Interviewer: A phenylalanine on a helix sits at the heart of this site, on a bacterial helix-turn-helix protein.

The target is: MKAQIIEKNGHPEFAVIPYEDYQHFLELLEDEADARTVAEFHEAYIAGREFLVPDEIVRRELTGESPIKLWREHRGLTQQELANRARISKPYLSQIETGKRQGTVETLAAIARSLEIPLDVLTD

The starting 67-residue minibinder is: QYVLRPVAFFYDPETGEPTKIPLDGSSPLSEIARRAARLVERTGSPYPVETDEGIILVYLSRRPERR

Backbone model:
Amino acid sequence: MKAQIIEKNGHPEFAVIPYEDYQHFLELLEDEADARTVAEFHEAYIAGREFLVPDEIVRRELTGESPIKLWREHRGLTQQELANRARISKPYLSQIETGKRQGTVETLAAIARSLEIPLDVLTD
Amino acid sequence: QYVLRPVAFFYDPETGEPTKIPLDGSSPLSEIARRAARLVERTGSPYPVETDEGIILVYLSRRPERR
Repeated sequence: MKAQIIEKNGHPEFAVIPYEDYQHFLELLEDEADARTVAEFHEAYIAGREFLVPDEIVRRELTGESPIKLWREHRGLTQQELANRARISKPYLSQIETGKRQGTVETLAAIARSLEIPLDVLTD
Repeated sequence: QYVLRPVAFFYDPETGEPTKIPLDGSSPLSEIARRAARLVERTGSPYPVETDEGIILVYLSRRPERR
């Protein structure tokens, strides 16, 4: 980077740099702030406070598949097994997975506990 | 004034040092990060994605409005 220095009484007072370089400096400052955010996430992860998402789940969620189905299959459960754990009927679970019925908050909480995932994953 | 933009970092749990991941799909990690960024933009929530080599954290970062 080259800068033109504007002096007053022999002291540097202003620097003129290409606008593109100025934008680059702003990005570096932003990146450093982001690095602090990541370090805070790491500390929370070490303490067991963070929930990790497998890339396979990200891929399937993007295609519009039911989050309940995605996590059920990731846990290796059939619809019947999950329904039993959540204390709901298999037909009801099937309707929730296909979007034919909206689960109540209480039902979704039971499903989330049965899948060992945070409820927030299901209530987007 | 600030805007929210998705950013992604790879984090090796053994070293603890983050590396910024571009969202352009230029590498396998970049493709994973780009997919998660779509969900981050849709939900507003961070996505810490587990991979064989470590964690990719994707989230909405506060950035100055450009220009």

How do they meet?

Designer: Every structure and outcome here is computed, and none is measured. That phenylalanine, target F41, touches binder P48, I55 and L57. The binder's third strand hydrogen-bonds to the backbone of target V53, its helix lies against target L62, and its fourth strand reaches acidic target residues E30, D31 and D34. Each variant is built on and compared with the reference, the best design so far.

Interviewer: Rate R38D+R63N as positive, negative or null for affinity.

Designer: Null, by prediction, so the reference stays. Binder position 38, on the helix, lets go of target L62, and position 63, on the fourth strand, loses salt bridges to target E30, D31 and D34. Those bridges seem dispensable, perhaps because water competes for the charges.

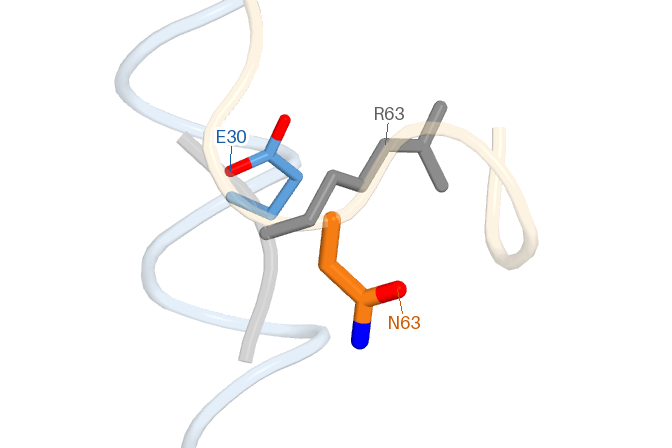
R63N near target E30, with the old binder overlaid on the new pose, the old side chain gray, the new orange and the target blue. Each close-up shows one of several predicted models, with close polar atoms joined by dashes; the description keeps to bonds found in a majority of the models.

Interviewer: Would you call Y59T a stronger or weaker binder?

Designer: Neither; predicted binding is comparable. The fourth-strand tyrosine hydrogen-bonds to target D34 and touches T37. Threonine keeps only the T37 contact, suggesting those bonds add little.

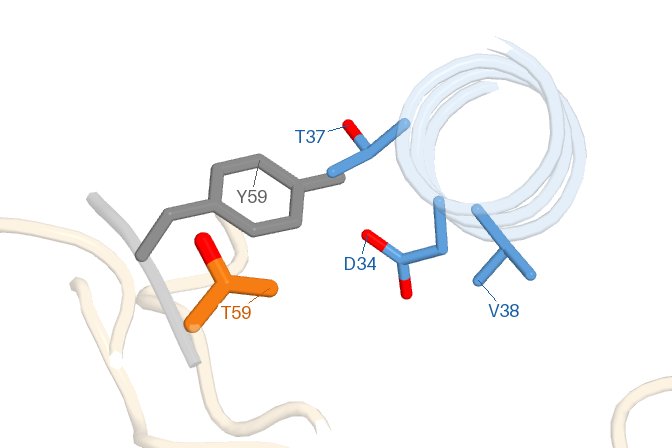
Y59T beside target D34, T37 and V38.

Interviewer: Would L57F bind less well than the reference?

Designer: No, about as well in the model. On the fourth strand, phenylalanine covers target V38 and F41 as leucine does, and adds H42 without evident benefit.

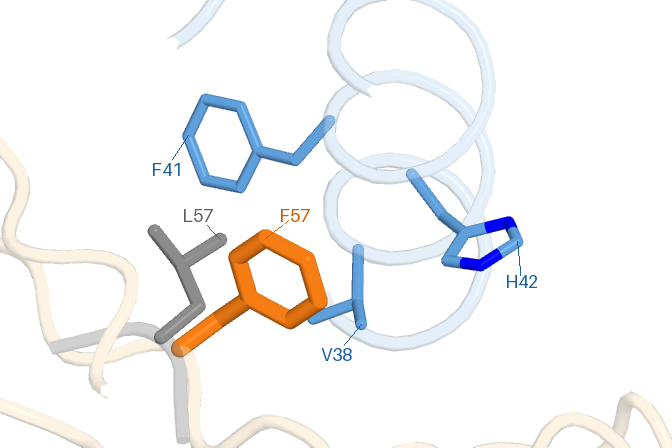
L57F with target V38, F41 and H42.

Interviewer: True or false: E50D+I55K would outperform the reference.

Designer: False, it is predicted to underperform and is dropped. Binder D50, on the third strand, keeps its contacts with target L52 and V53 and adds a backbone bond to target D55. Binder K55, on the fourth, still touches target Y45 and L52 but loses F41. This pair alone cannot tell us which mutation hurts.

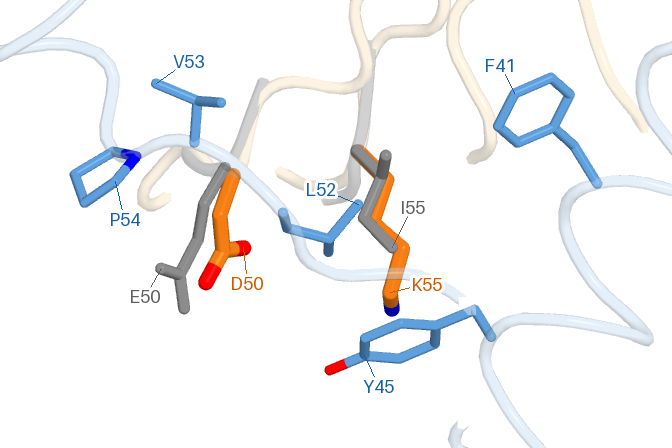
E50D+I55K among target F41, Y45, L52 and V53.

Interviewer: Is L57E+Y59R positive, negative or null?

Designer: Most likely null, according to the prediction. Binder E57 still lies against target V38 and F41, perhaps through the nonpolar stem of its side chain. Binder R59 gives up the hydrogen bonds to target D34 and only grazes T37 and V38. The starting design remains the reference.

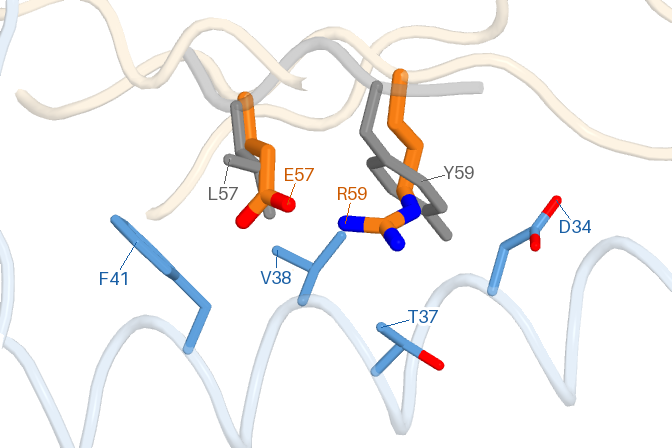
L57E+Y59R with target D34, T37, V38 and F41.

Interviewer: With I55K alone, is the binder stronger or weaker?

Designer: Weaker, the model says, so lysine is enough to do harm without E50D. Contact with target F41 disappears again, while Y45 and L52 stay in reach. A charged side chain probably suits this hydrophobic patch poorly.

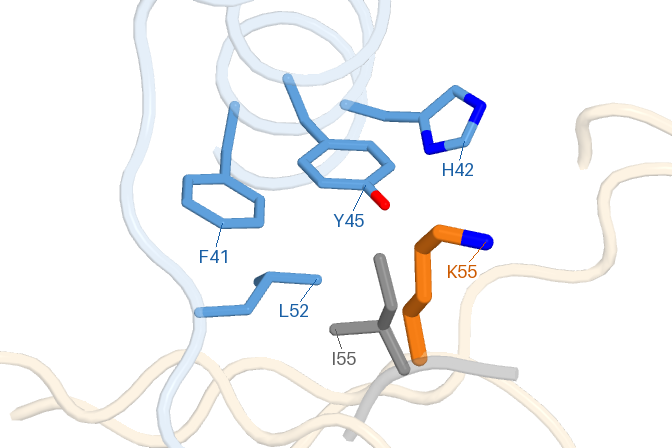
I55K beside target F41, H42, Y45 and L52.

Interviewer: Would I55F bind less well than the reference?

Designer: No, it is expected to bind about as well. The ring trades target Y45 for H42 but holds on to F41 and L52. Set beside lysine, this suggests that binder position 55 needs a nonpolar side chain covering target F41, with some freedom of shape.

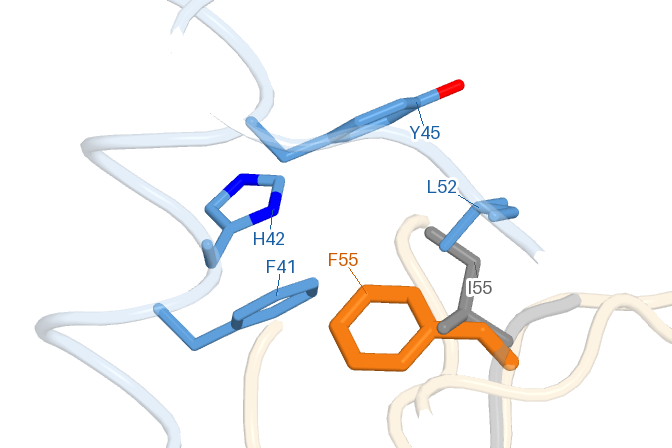
I55F beside target F41, H42, Y45 and L52.

Interviewer: True or false: V49Y would beat the reference.

Designer: False, the prediction is a tie. This third-strand position keeps target V58 and exchanges D55 for V53. Nearby, binder Y47 picks up target F51, D120 and V121, while binder L39 loses target L62. The larger residue seems to rearrange contacts without a net gain.

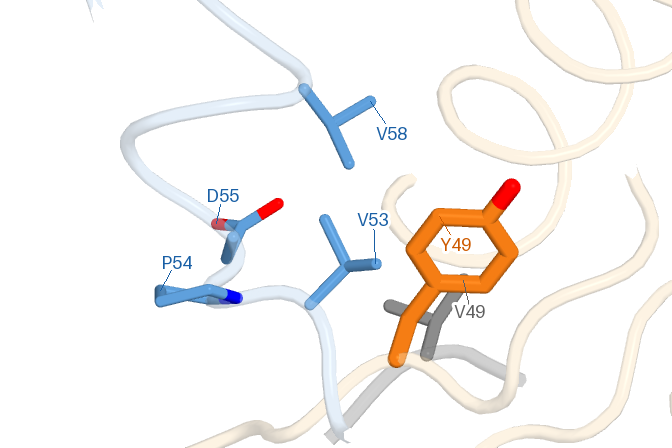
V49Y with target V53, P54, D55 and V58.

Interviewer: How do you rate I32T for affinity?

Designer: Null, as computed. Isoleucine on the binder's helix rests against target D55, which the smaller threonine hardly reaches. A nonpolar contact with an aspartate is probably worth little. The reference is still the starting design.

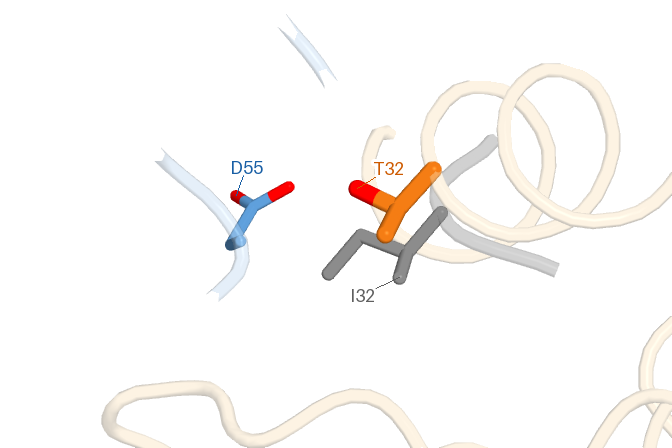
I32T next to target D55.

Interviewer: Does P64R make a stronger or weaker binder?

Designer: Much stronger, by prediction, and it becomes the reference. Proline, at the end of the fourth strand, simply leans on target E30. Arginine reaches target L26 and makes a backbone hydrogen bond to E30, and unlike proline it has a backbone NH to offer. Far away, binder S45, Y47 and P48 gain contacts with target D120, V121 and F51 respectively. Reaching L26, or a better seating of the whole binder, may account for the gain.

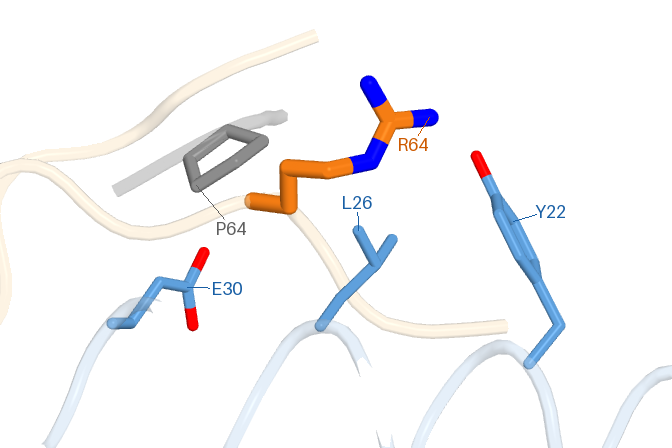
P64R with target Y22, L26 and E30.

Interviewer: Would R38E+L39A bind less well than this reference?

Designer: Yes, less well in the model, so it is set aside. On the binder's helix, alanine loses leucine's contacts with target V58, E61 and L62, and glutamate only brushes L62, where arginine rests against it. Binder R35 also loses its salt bridge to target D55. Lost packing and an added negative charge near an acidic surface could both contribute, but the pair does not separate them.

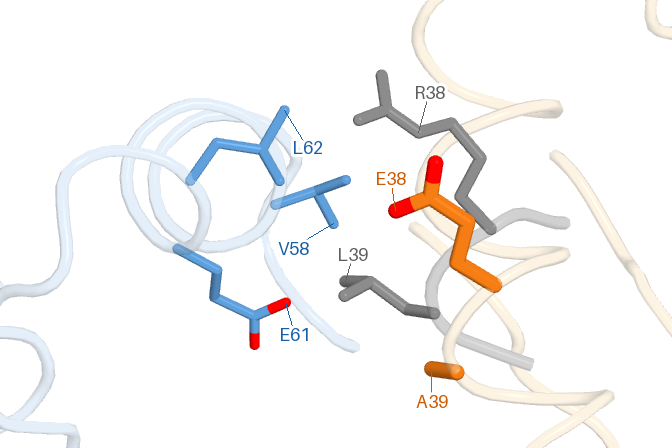
R38E+L39A with target V58, E61 and L62.

Interviewer: True or false: P48N would outperform the reference.

Designer: False, the two are predicted to tie. Asparagine on the third strand gives up target F51 and L52 and gains a hydrogen bond to target E50. It keeps both the F41 contact and the backbone pairing with V53, which may be what counts here.

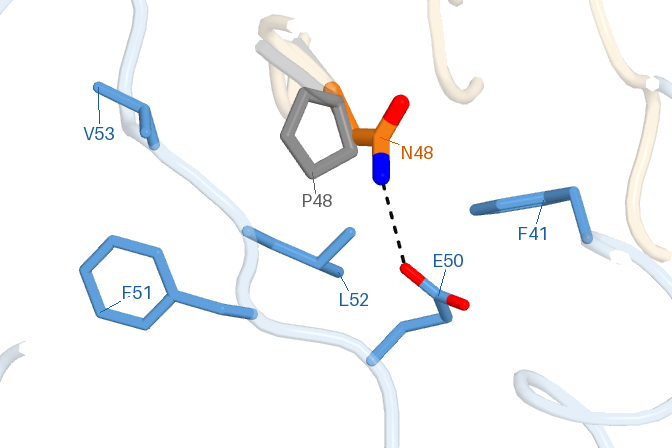
P48N among target F41, E50, F51, L52 and V53.

Interviewer: Rate Y11L+S45R as positive, negative or null.

Designer: Positive, the model suggests, and both mutations join P64R in the reference. On the first strand, binder position 11 moves from target H42 to the hydrophobic V38 and F41, while the backbones of binder P13 and G16 now hydrogen-bond to H42. In a binder loop, S45 merely touches target D120, whereas R45 forms salt bridges with target E61 and D124. Both changes look chemically well matched, and neither can take the credit alone.

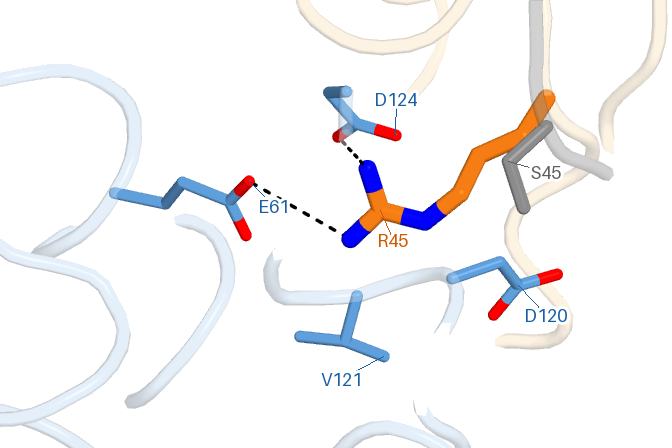
S45R with target E61, D120, V121 and D124.

Interviewer: Would you call D12Y+Y59F stronger or weaker?

Designer: Neither; computed binding is much as before. Binder position 12, on the first strand, only skims target H42 with either residue. Binder F59 lacks the hydroxyl that bonds to target D34, but lies against D34, T37 and V38. Once more that hydrogen bond looks optional.

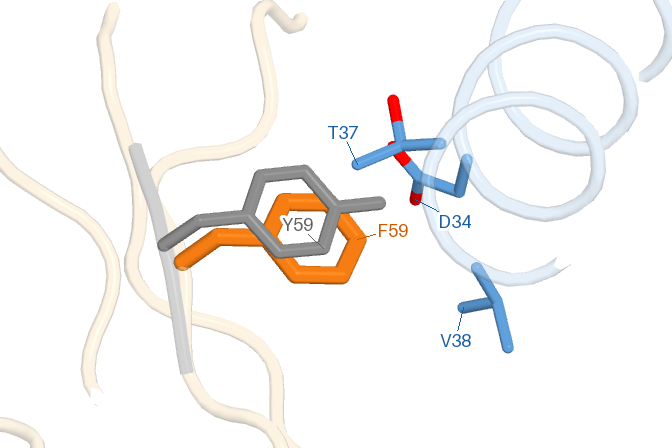
Y59F beside target D34, T37 and V38.

Interviewer: Would L39A+Y59D bind less well than the reference?

Designer: No, about as well by prediction, and the reference stands. Binder A39 again loses target V58, E61 and L62, and binder D59 keeps target T37 without the bond to D34. The contacts do not explain why so much can go at no cost. The earlier setback with L39A might depend on R38E, or the newer reference might cushion the loss.

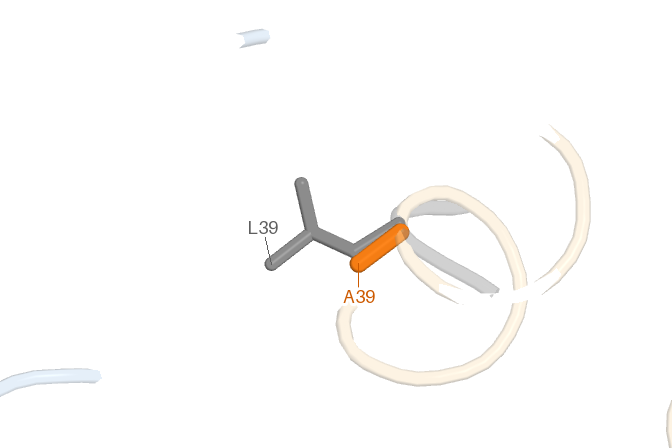
L39A with the old binder overlaid on the new pose, and no target residue near enough to be drawn.

Interviewer: True or false: Y47R would outperform the reference.

Designer: True, it is predicted to bind better, and it is carried forward. The third-strand tyrosine touches and hydrogen-bonds to target E61. Arginine forms salt bridges to both E61 and D124, while binder R45 releases target E61 and settles against D120. This acidic cluster apparently favors a second positive charge over a neutral hydroxyl.

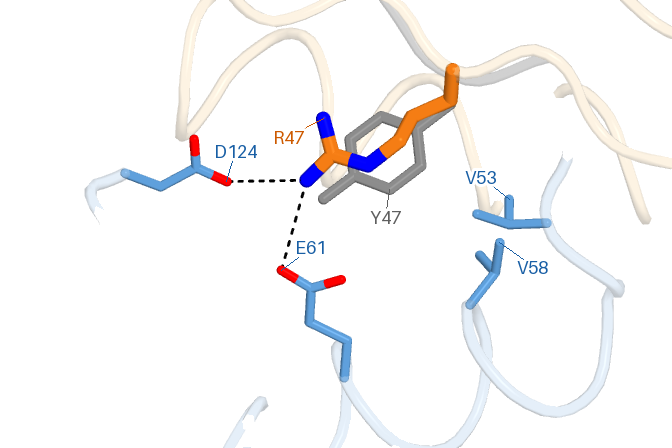
Y47R with target V53, V58, E61 and D124.

Interviewer: Is the reversion R64P positive, negative or null?

Designer: Null in the model, so arginine stays. Proline loses the backbone hydrogen bond to target E30, but now touches L26 as well as E30, which it does not in the starting design. So that bond is apparently unnecessary here. Perhaps the later mutations hold the binder in position, though the contacts do not settle why the earlier gain is so large.

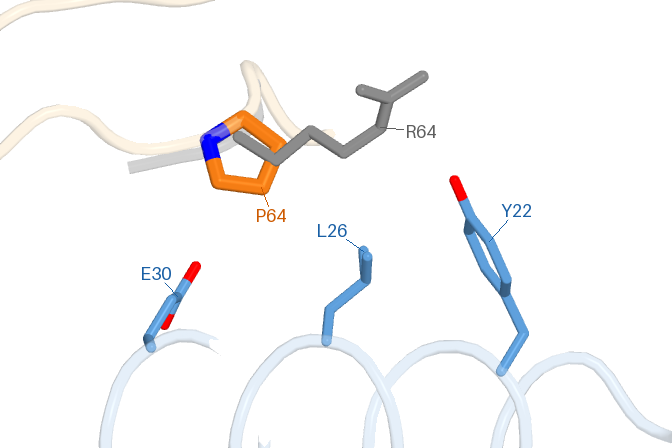
R64P with target Y22, L26 and E30.

Interviewer: Which design is best overall?

Designer: The one carrying Y11L+S45R+Y47R+P64R. It is predicted to bind far better than the start, and its interface is modelled with confidence.

Its sequence is: QYVLRPVAFFLDPETGEPTKIPLDGSSPLSEIARRAARLVERTGRPRPVETDEGIILVYLSRRRERR

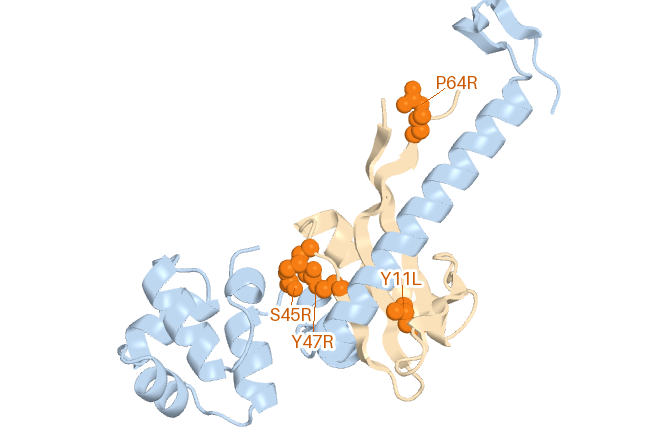
The whole final complex, with the target pale blue, the binder pale orange and the side chains that differ from the start as orange spheres.

Interviewer: What does this target want from a binder?

Designer: The predictions favor a nonpolar center over target V38, F41, Y45 and L52. Binder position 55 is the clearest case, where isoleucine or phenylalanine serves. Binder L11, P48 and L57 surround target F41 too, although 48 and 57 accept polar replacements that keep that contact. Alongside, binder positions 48 and 50 pair with target V53 through the backbone.

They also favor positive charge facing target E61 and D124, from arginine at binder position 47 and possibly at 45, whose benefit appears only together with Y11L. Arginine at binder position 64, reaching target L26 and E30, helps the starting design greatly, though proline matches it in the final one. Binder position 59 tolerates varied side chains, and the substitutions at 32, 49 and 63 make little difference.

What the predictions advise against is lysine at binder position 55, and glutamate at 38 combined with alanine at 39 on the binder's helix.